Target, a cytidine deaminase from Halodesulfurarchaeum formicicum: MDELLNAAREAVSKAYVPYSEYAVGAAIETAAGGVYTGANLEVSNYSNSLHAEEVALSRALMDGHEEFDRIAVSSEAGDGPTPCGMCRQTLSEFAGPDFEVIADAPDGPETYRLGELLPHAFSGANLGVE

Starting binder, an 85-residue minibinder: GKEEKLKRDKDKLLALKQLLEDRLDKYEYEMGIVQYGIEKNKGNATKAQEEWYESGIAQINEEFDRAKAVLEALIKAQEEIIAAQ

Predicted complex (target, then binder):
Amino acid sequence: MDELLNAAREAVSKAYVPYSEYAVGAAIETAAGGVYTGANLEVSNYSNSLHAEEVALSRALMDGHEEFDRIAVSSEAGDGPTPCGMCRQTLSEFAGPDFEVIADAPDGPETYRLGELLPHAFSGANLGVE
Amino acid sequence: GKEEKLKRDKDKLLALKQLLEDRLDKYEYEMGIVQYGIEKNKGNATKAQEEWYESGIAQINEEFDRAKAVLEALIKAQEEIIAAQ
């Protein structure tokens, strides 16, 4: 059993999703081997809601980690989501194209490289050409 | 040189298009979450849940429309920069 995926599955129970009831857990592994979890947070005004991946990444960043190897994502629905386009782009600030994404898919875990999900990431280089 | 600038300008265009694709994917993902909630709670949704679905749909659409308009303008401007070379 992949311990990172298990951590993501366990994090699902910490989601605050009173409106959609679509609970998602995420676990990110730092280059140092540490694991940080997150779960999604729905708020009444909708637009301030947070994705599980953002919560996990933010917790790791607050402890001073800036290099990451992989992330696992699991949903209570069992539909096997991958990070959405927003979260993919955010992850690319701290991880390269070889960063591993594990989706908890219904027929067993599926692994992707971030570069497969986000082939043309926007970066600081695109800001610095001016 | 000129070749290096053209490559950077084209790379930026691809990255801007990727940002638009990322926003479409976010739109579809978040609409999917709202639809999941609607289906899961049909016939039993609280008034707070129903209001959240309606306002959520409106906000998801507005956020995407705004992001799309900005990104399409940036893409067009970048295409003009490349065409002038």
């Amino acid at each position: 059993m992949d311990e990172l995926l298990n951590a993501a599955r366990e994090a699902v129970s910490k989601a605050y999703v009173p409106y959609s009831e679509y609970a998602v857990g995420a676990a990110i592994e730092t280059a140092a081997g540490g694991v940080y979890t997150g779960a999604n947070l729905e708020v009444s005004n909708y637009s301030n809601s947070l994705h599980a991946e953002e919560v996990a990444l933010s917790r790791a960043l607050m402890d001073g980690h800036e290099e990451f190897d992989r992330i696992a994502v699991s949903s209570e629905a069992g539909d096997g989501p991958t990070p959405c386009g927003m979260c993919r782009q955010t992850l690319s600030e701290f991880a390269g194209p070889d960063f591993e994404v594990i989706a908890d898919a219904p027929d067993g875990p599926e692994t992707y490289r971030l570069g497969e999900l986000l082939p043309h990431a926007f970066s600081g280089a695109n800001l610095g050409v001016e | 040189g000129k070749e290096e600038k053209l490559k950077r300008d084209k790379d930026k265009l691809l990255a801007l298009k990727q940002l638009l694709e990322d926003r479409l994917d976010k739109y579809e993902y978040e609409m999917g979450i709202v639809q999941y909630g609607i289906e899961k709670n049909k016939g039993n949704a609280t008034k707070a849940q129903e209001e959240w679905y309606e306002s959520g749909i409106a906000q998801i659409n507005e956020e995407f429309d705004r992001a799309k308009a900005v990104l399409e303008a940036l893409i067009k401007a970048q295409e003009e920069i490349i065409a002038a070379q």

The binder meets the target with two helices. Helix 1 runs from target loop residues L118, H120 and F122, past C84, G85, M86 and Q89, to H51, E21 and Y22. Helix 2 lies against target residues P18–S20 and E42–S47, and both helices reach target Y46. All structures and binding effects described here are computational predictions, with no experimental measurement behind them. Each round is compared with the parent, the best design up to that point.

## Round 1: D22N

Binder D22, in helix 1, packs against target G85. The D22N variant is predicted to gain affinity and becomes the parent. N22 keeps that contact and adds a hydrogen bond to target Q89, while binder R23 gains contact with target M86 and binder K26 loses target C84. A neutral amide, able to donate as well as accept hydrogen bonds, probably suits this spot better than a carboxylate.

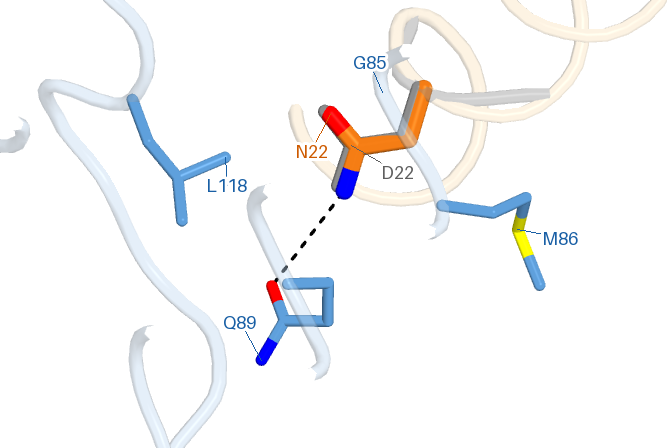
D22N near target G85, M86, Q89 and L118, with the old side chain gray, the new one orange and target residues blue. Throughout, dashed lines are the polar contacts of just the one model drawn; a bond that most other predictions lack is treated as absent in the text.

## Round 2: Y53F

Binder Y53, in helix 2, packs on target Y19 and hydrogen-bonds to its backbone. There is reason to expect that Y53F makes binding neither stronger nor weaker, and the parent stays. F53 retains the packing, and binder Q49 picks up a bond to the Y19 backbone, which may offset the missing hydroxyl.

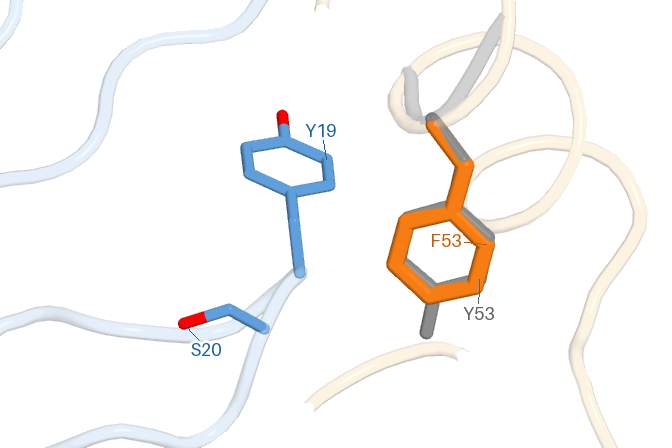
Y53F beside target Y19 and S20.

## Round 3: L19Y and Y53M

Binder L19, in helix 1, packs against target Q89 and F122, while binder Y53 rests on target Y19. Taken together, L19Y and Y53M appear to disfavor binding in the model, and neither is kept. The new tyrosine touches target M86 in place of leucine's partners, and M53 has no lasting contact. Either change could be responsible.

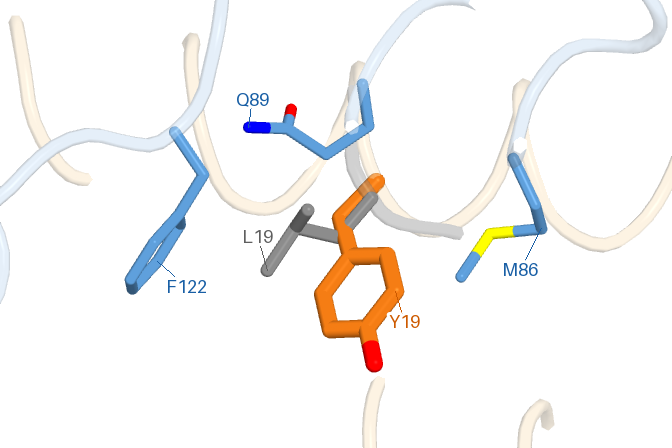
L19Y among target M86, Q89 and F122.

## Round 4: L14E

Binder L14, in helix 1, lies against target H120. The L14E variant is predicted to lose affinity and is dropped. E14 still touches H120, so the contacts do not explain the loss, although a charged side chain may cover the ring less favorably than leucine.

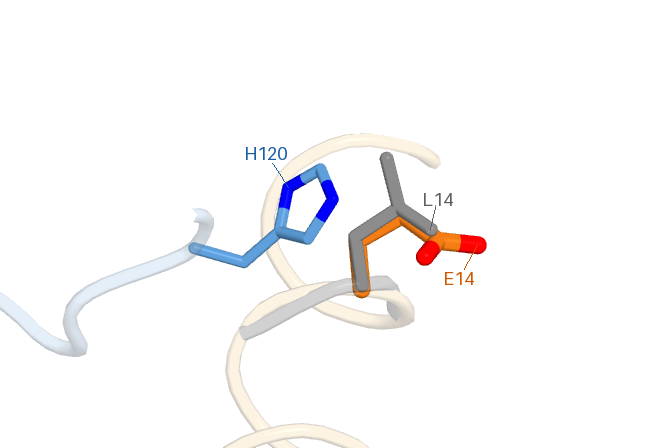
L14E beside target H120.

## Round 5: Q35F

Binder Q35, in helix 1, makes no consistent contact with the target. Q35F is expected to make binding stronger and joins D22N in the parent. F35 makes no consistent contact either. An effect within the binder is possible, but the interface offers no explanation.

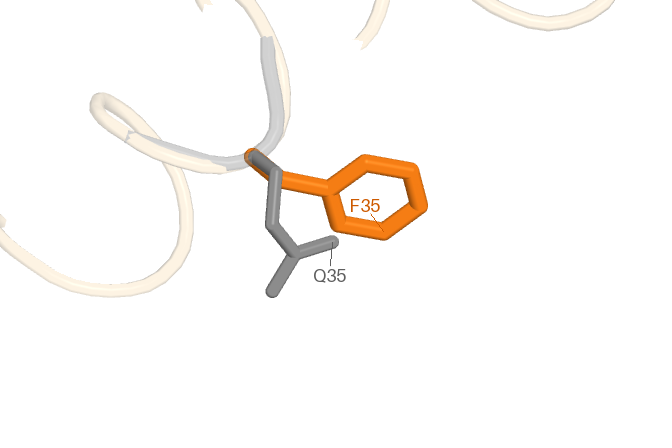
Q35F, with no target residue near enough to draw.

## Round 6: Q18V

Binder Q18, in helix 1, packs on target L118 and H120 and hydrogen-bonds to the H120 backbone. Taken on its own, Q18V appears to disfavor binding strongly in the model, and is discarded. V18 touches only H120, and binder K12 loses the packing and backbone bond it makes with target N126 in the parent. Valine is short and has no polar tip, which probably leaves this loop poorly anchored.

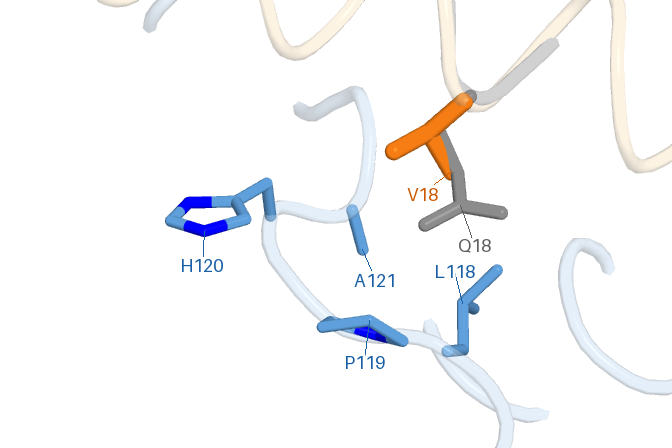
Q18V against target L118, P119, H120 and A121.

## Round 7: L19N and Y53E

These replacements remove binder L19 from target Q89 and F122, and binder Y53 from target Y19. The double variant is predicted to lose much affinity, so the parent stands. Binder N19 only grazes target M86, and E53 has no stable partner. Binder K12 and Q18 also lose their backbone bonds to the target. Lost hydrophobic packing is a likely cause, though it cannot be divided between the two sites.

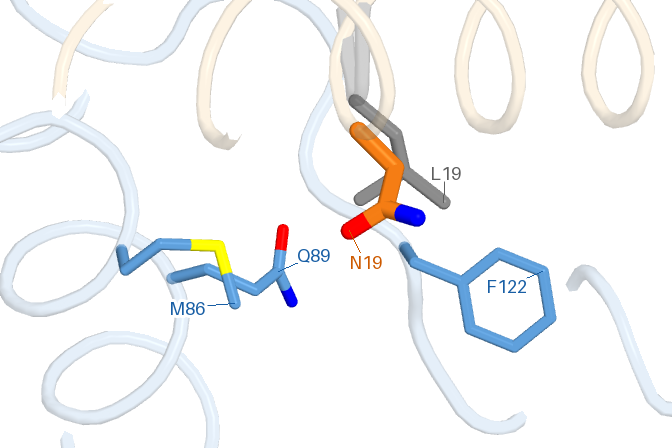
L19N near target M86, Q89 and F122.

## Round 8: Q59L

Binder Q59, in helix 2, hydrogen-bonds to target S47 and the N45 backbone and packs on target Y46. There is reason to expect that Q59L makes binding weaker, and it is not retained. L59 merely brushes these residues, suggesting that the loop needs a side chain that can pair with its polar groups.

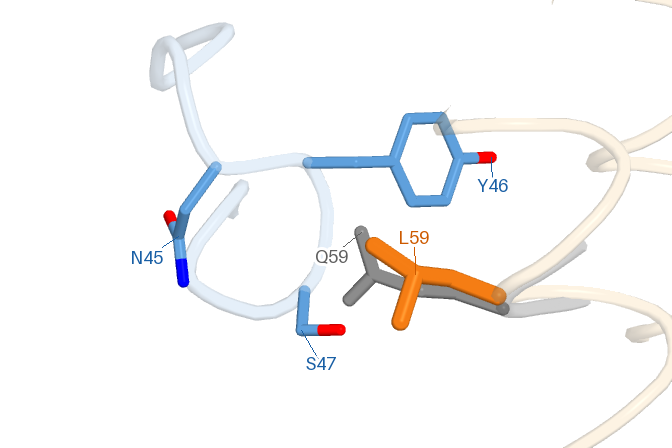
Q59L beside target N45, Y46 and S47.

## Round 9: L19A

Binder L19, which contacts target Q89 and F122, is now replaced alone. In the model, L19A appears to disfavor binding sharply, and leucine stays. A19 makes no steady contact, and binder K12 again leaves target N126. Considered alongside the tyrosine and asparagine variants, this suggests that the site favors leucine's size and shape as well as its hydrophobicity.

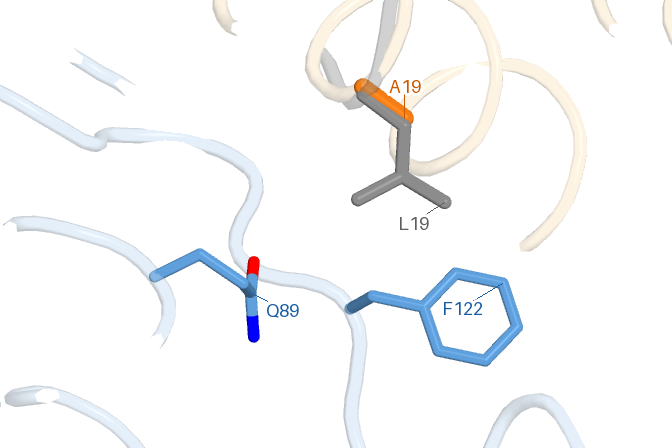
L19A facing target Q89 and F122.

## Round 10: D11E

Binder D11, in helix 1, has only glancing contact with target N126. The D11E variant is predicted to suffer a large loss of affinity and is set aside. E11 is just as peripheral, yet binder K12 loses target N126 and binder Q18 loses its bond to the target H120 backbone. Those losses may account for the result, but why an extra methylene causes them is unclear.

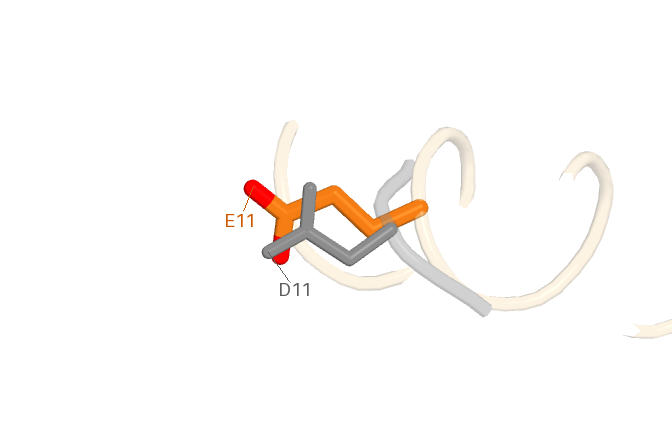
D11E, with no target residue within drawing range.

## Round 11: D25F

Binder D25, in helix 1, packs on target C84 and G85 and hydrogen-bonds to the G85 backbone. D25F is expected to make binding much weaker and is not carried forward. F25 keeps the packing and reaches target R88, but the bond disappears, as does the contact of binder Q59 with target Y46. The ring probably cannot compensate for leaving a backbone group unpaired.

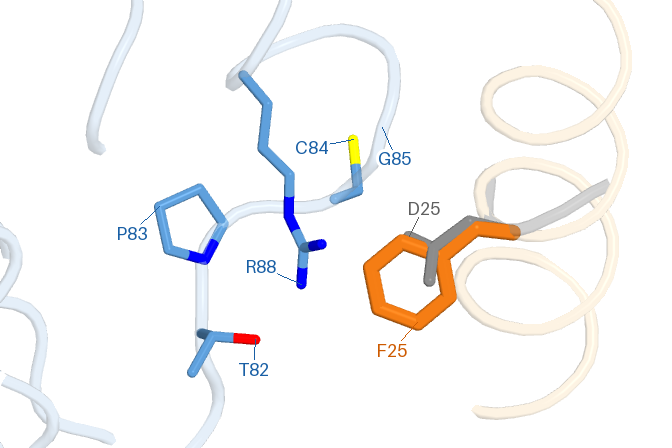
D25F near target T82, P83, C84, G85 and R88.

## Round 12: D9G and I60N

Binder D9, in helix 1, has no regular target contact, and binder I60, in helix 2, packs on target Y46. Together, D9G and I60N appear to favor binding in the model, and both enter the parent. N60 keeps the packing and adds a hydrogen bond to Y46. G9 skims target V129 and E130, while binder R8 and K12 gain contact with V129, K12 also bonding to its backbone. Removing the aspartate may let the target's tail approach, but neither replacement can be credited alone.

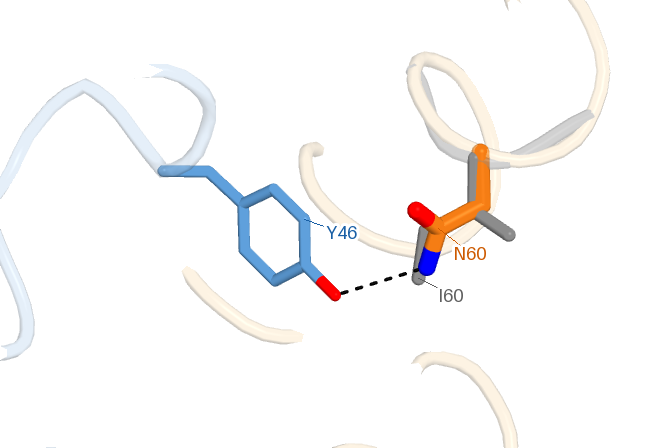
I60N beside target Y46.

## Round 13: K12L

Binder K12, in helix 1, packs on target N126 and V129 and hydrogen-bonds to the backbone of each. The K12L variant is predicted to lose affinity, and lysine is retained. L12 only packs on N126, and binder R8, L16 and I81 lose target V129, F122 and E130, respectively. Lysine's long chain and terminal amine seem to hold the target's tail in place.

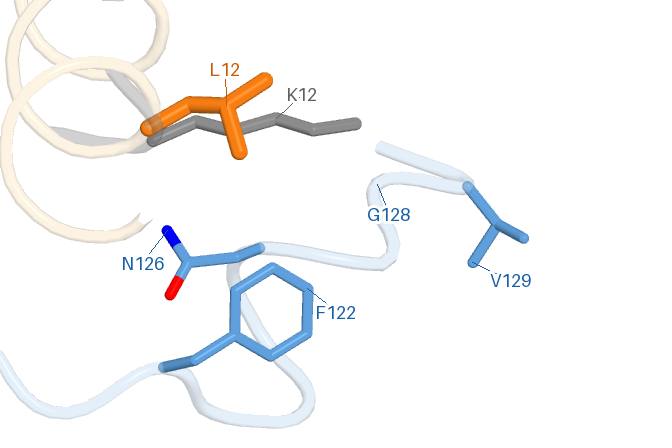
K12L near target F122, N126, G128 and V129.

## Round 14: N22L

Binder N22 packs on target G85 and hydrogen-bonds to target Q89. There is reason to expect that N22L makes binding far weaker, so the parent is unchanged. L22 packs more widely, on target G85, Q89 and L118, but forms no hydrogen bond, and binder R8 and K12 lose target V129 and N126, respectively. Asparagine outperforms both aspartate and leucine, which points to its pairing with Q89.

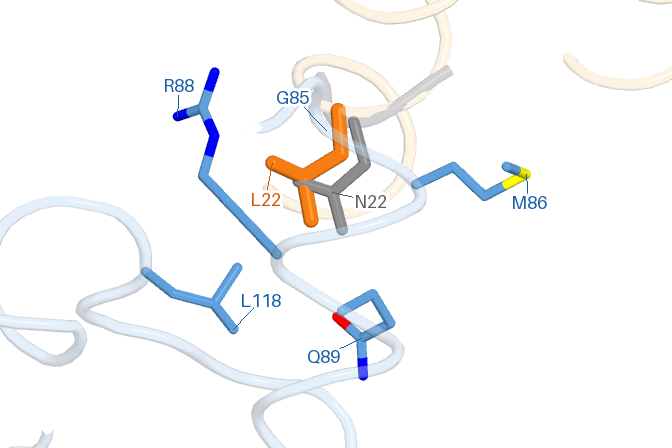
N22L among target G85, M86, R88, Q89 and L118.

## Round 15: W52Y and Y53F

Binder W52, in helix 2, packs on target Y19, S20, E42, S44 and Y46 and hydrogen-bonds to the V43 backbone; binder Y53 packs on and bonds to target Y19. As a pair, W52Y and Y53F appear binding-neutral in the model and are not adopted. Both bonds vanish, but Y52 keeps most of the packing and F53 takes over target S20. Binder Q49 shifts its backbone bond from target P18 to Y19, and binder D25 gains a salt bridge with target R88. These gains may balance the losses.

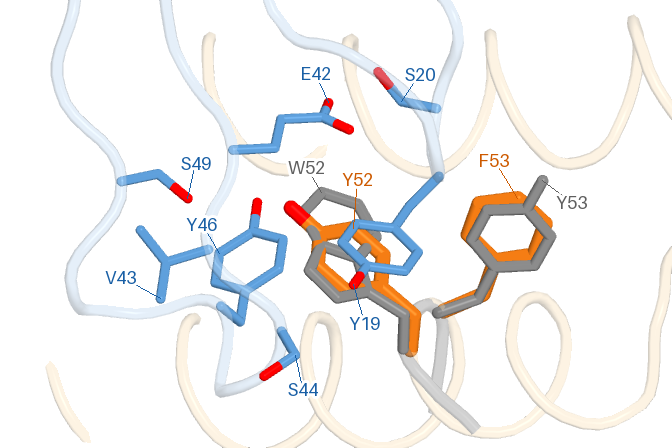
W52Y and Y53F against target Y19, S20, E42, V43, S44, Y46 and S49.

## Round 16: K26N

Binder K26, in helix 1, touches target C84 and M86 in the current parent. The K26N variant is predicted to keep its affinity, and the parent stays. N26 preserves both contacts, although binder D25 loses target C84. Lysine's positive charge seems dispensable here.

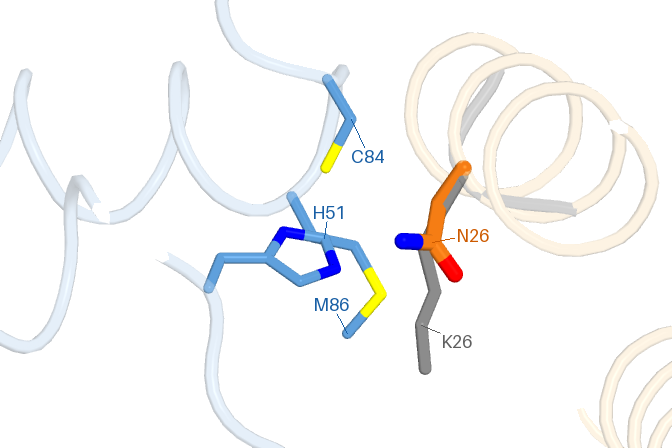
K26N near target H51, C84 and M86.

## Final design and target preferences

The best design carries D9G, D22N, Q35F and I60N. It is predicted to bind far better than the starting binder, and its interface is modelled with confidence.

Final binder: GKEEKLKRGKDKLLALKQLLENRLDKYEYEMGIVFYGIEKNKGNATKAQEEWYESGIAQNNEEFDRAKAVLEALIKAQEEIIAAQ

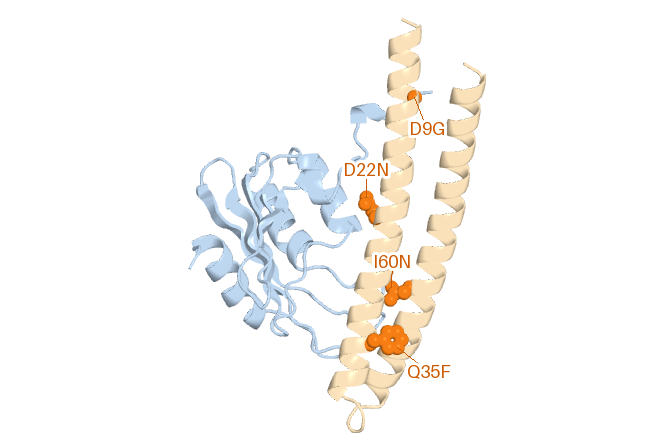
The final complex, with the target pale blue, the binder pale orange and side chains that differ from the start shown as orange spheres.

On binder helix 1, the predictions favor leucine at 19 against target Q89 and F122, leucine at 14 against target H120, and polar side chains matched to particular partners. These are K12 for the target N126 and V129 backbone, Q18 for the H120 backbone, N22 for Q89 and D25 for the G85 backbone. On helix 2, they favor Q59 for target N45 and S47, and they accept alternative aromatic rings at 52 and 53 near target Y19. Binder G9 and N60 are supported only as a pair, F35 helps for no evident reason, and position 26 tolerates asparagine.

The predictions argue against hydrophobic replacements at binder positions 12, 18, 22, 25 and 59, even where packing increases. They also disfavor shrinking L19, placing glutamate at 14 and lengthening D11 to glutamate.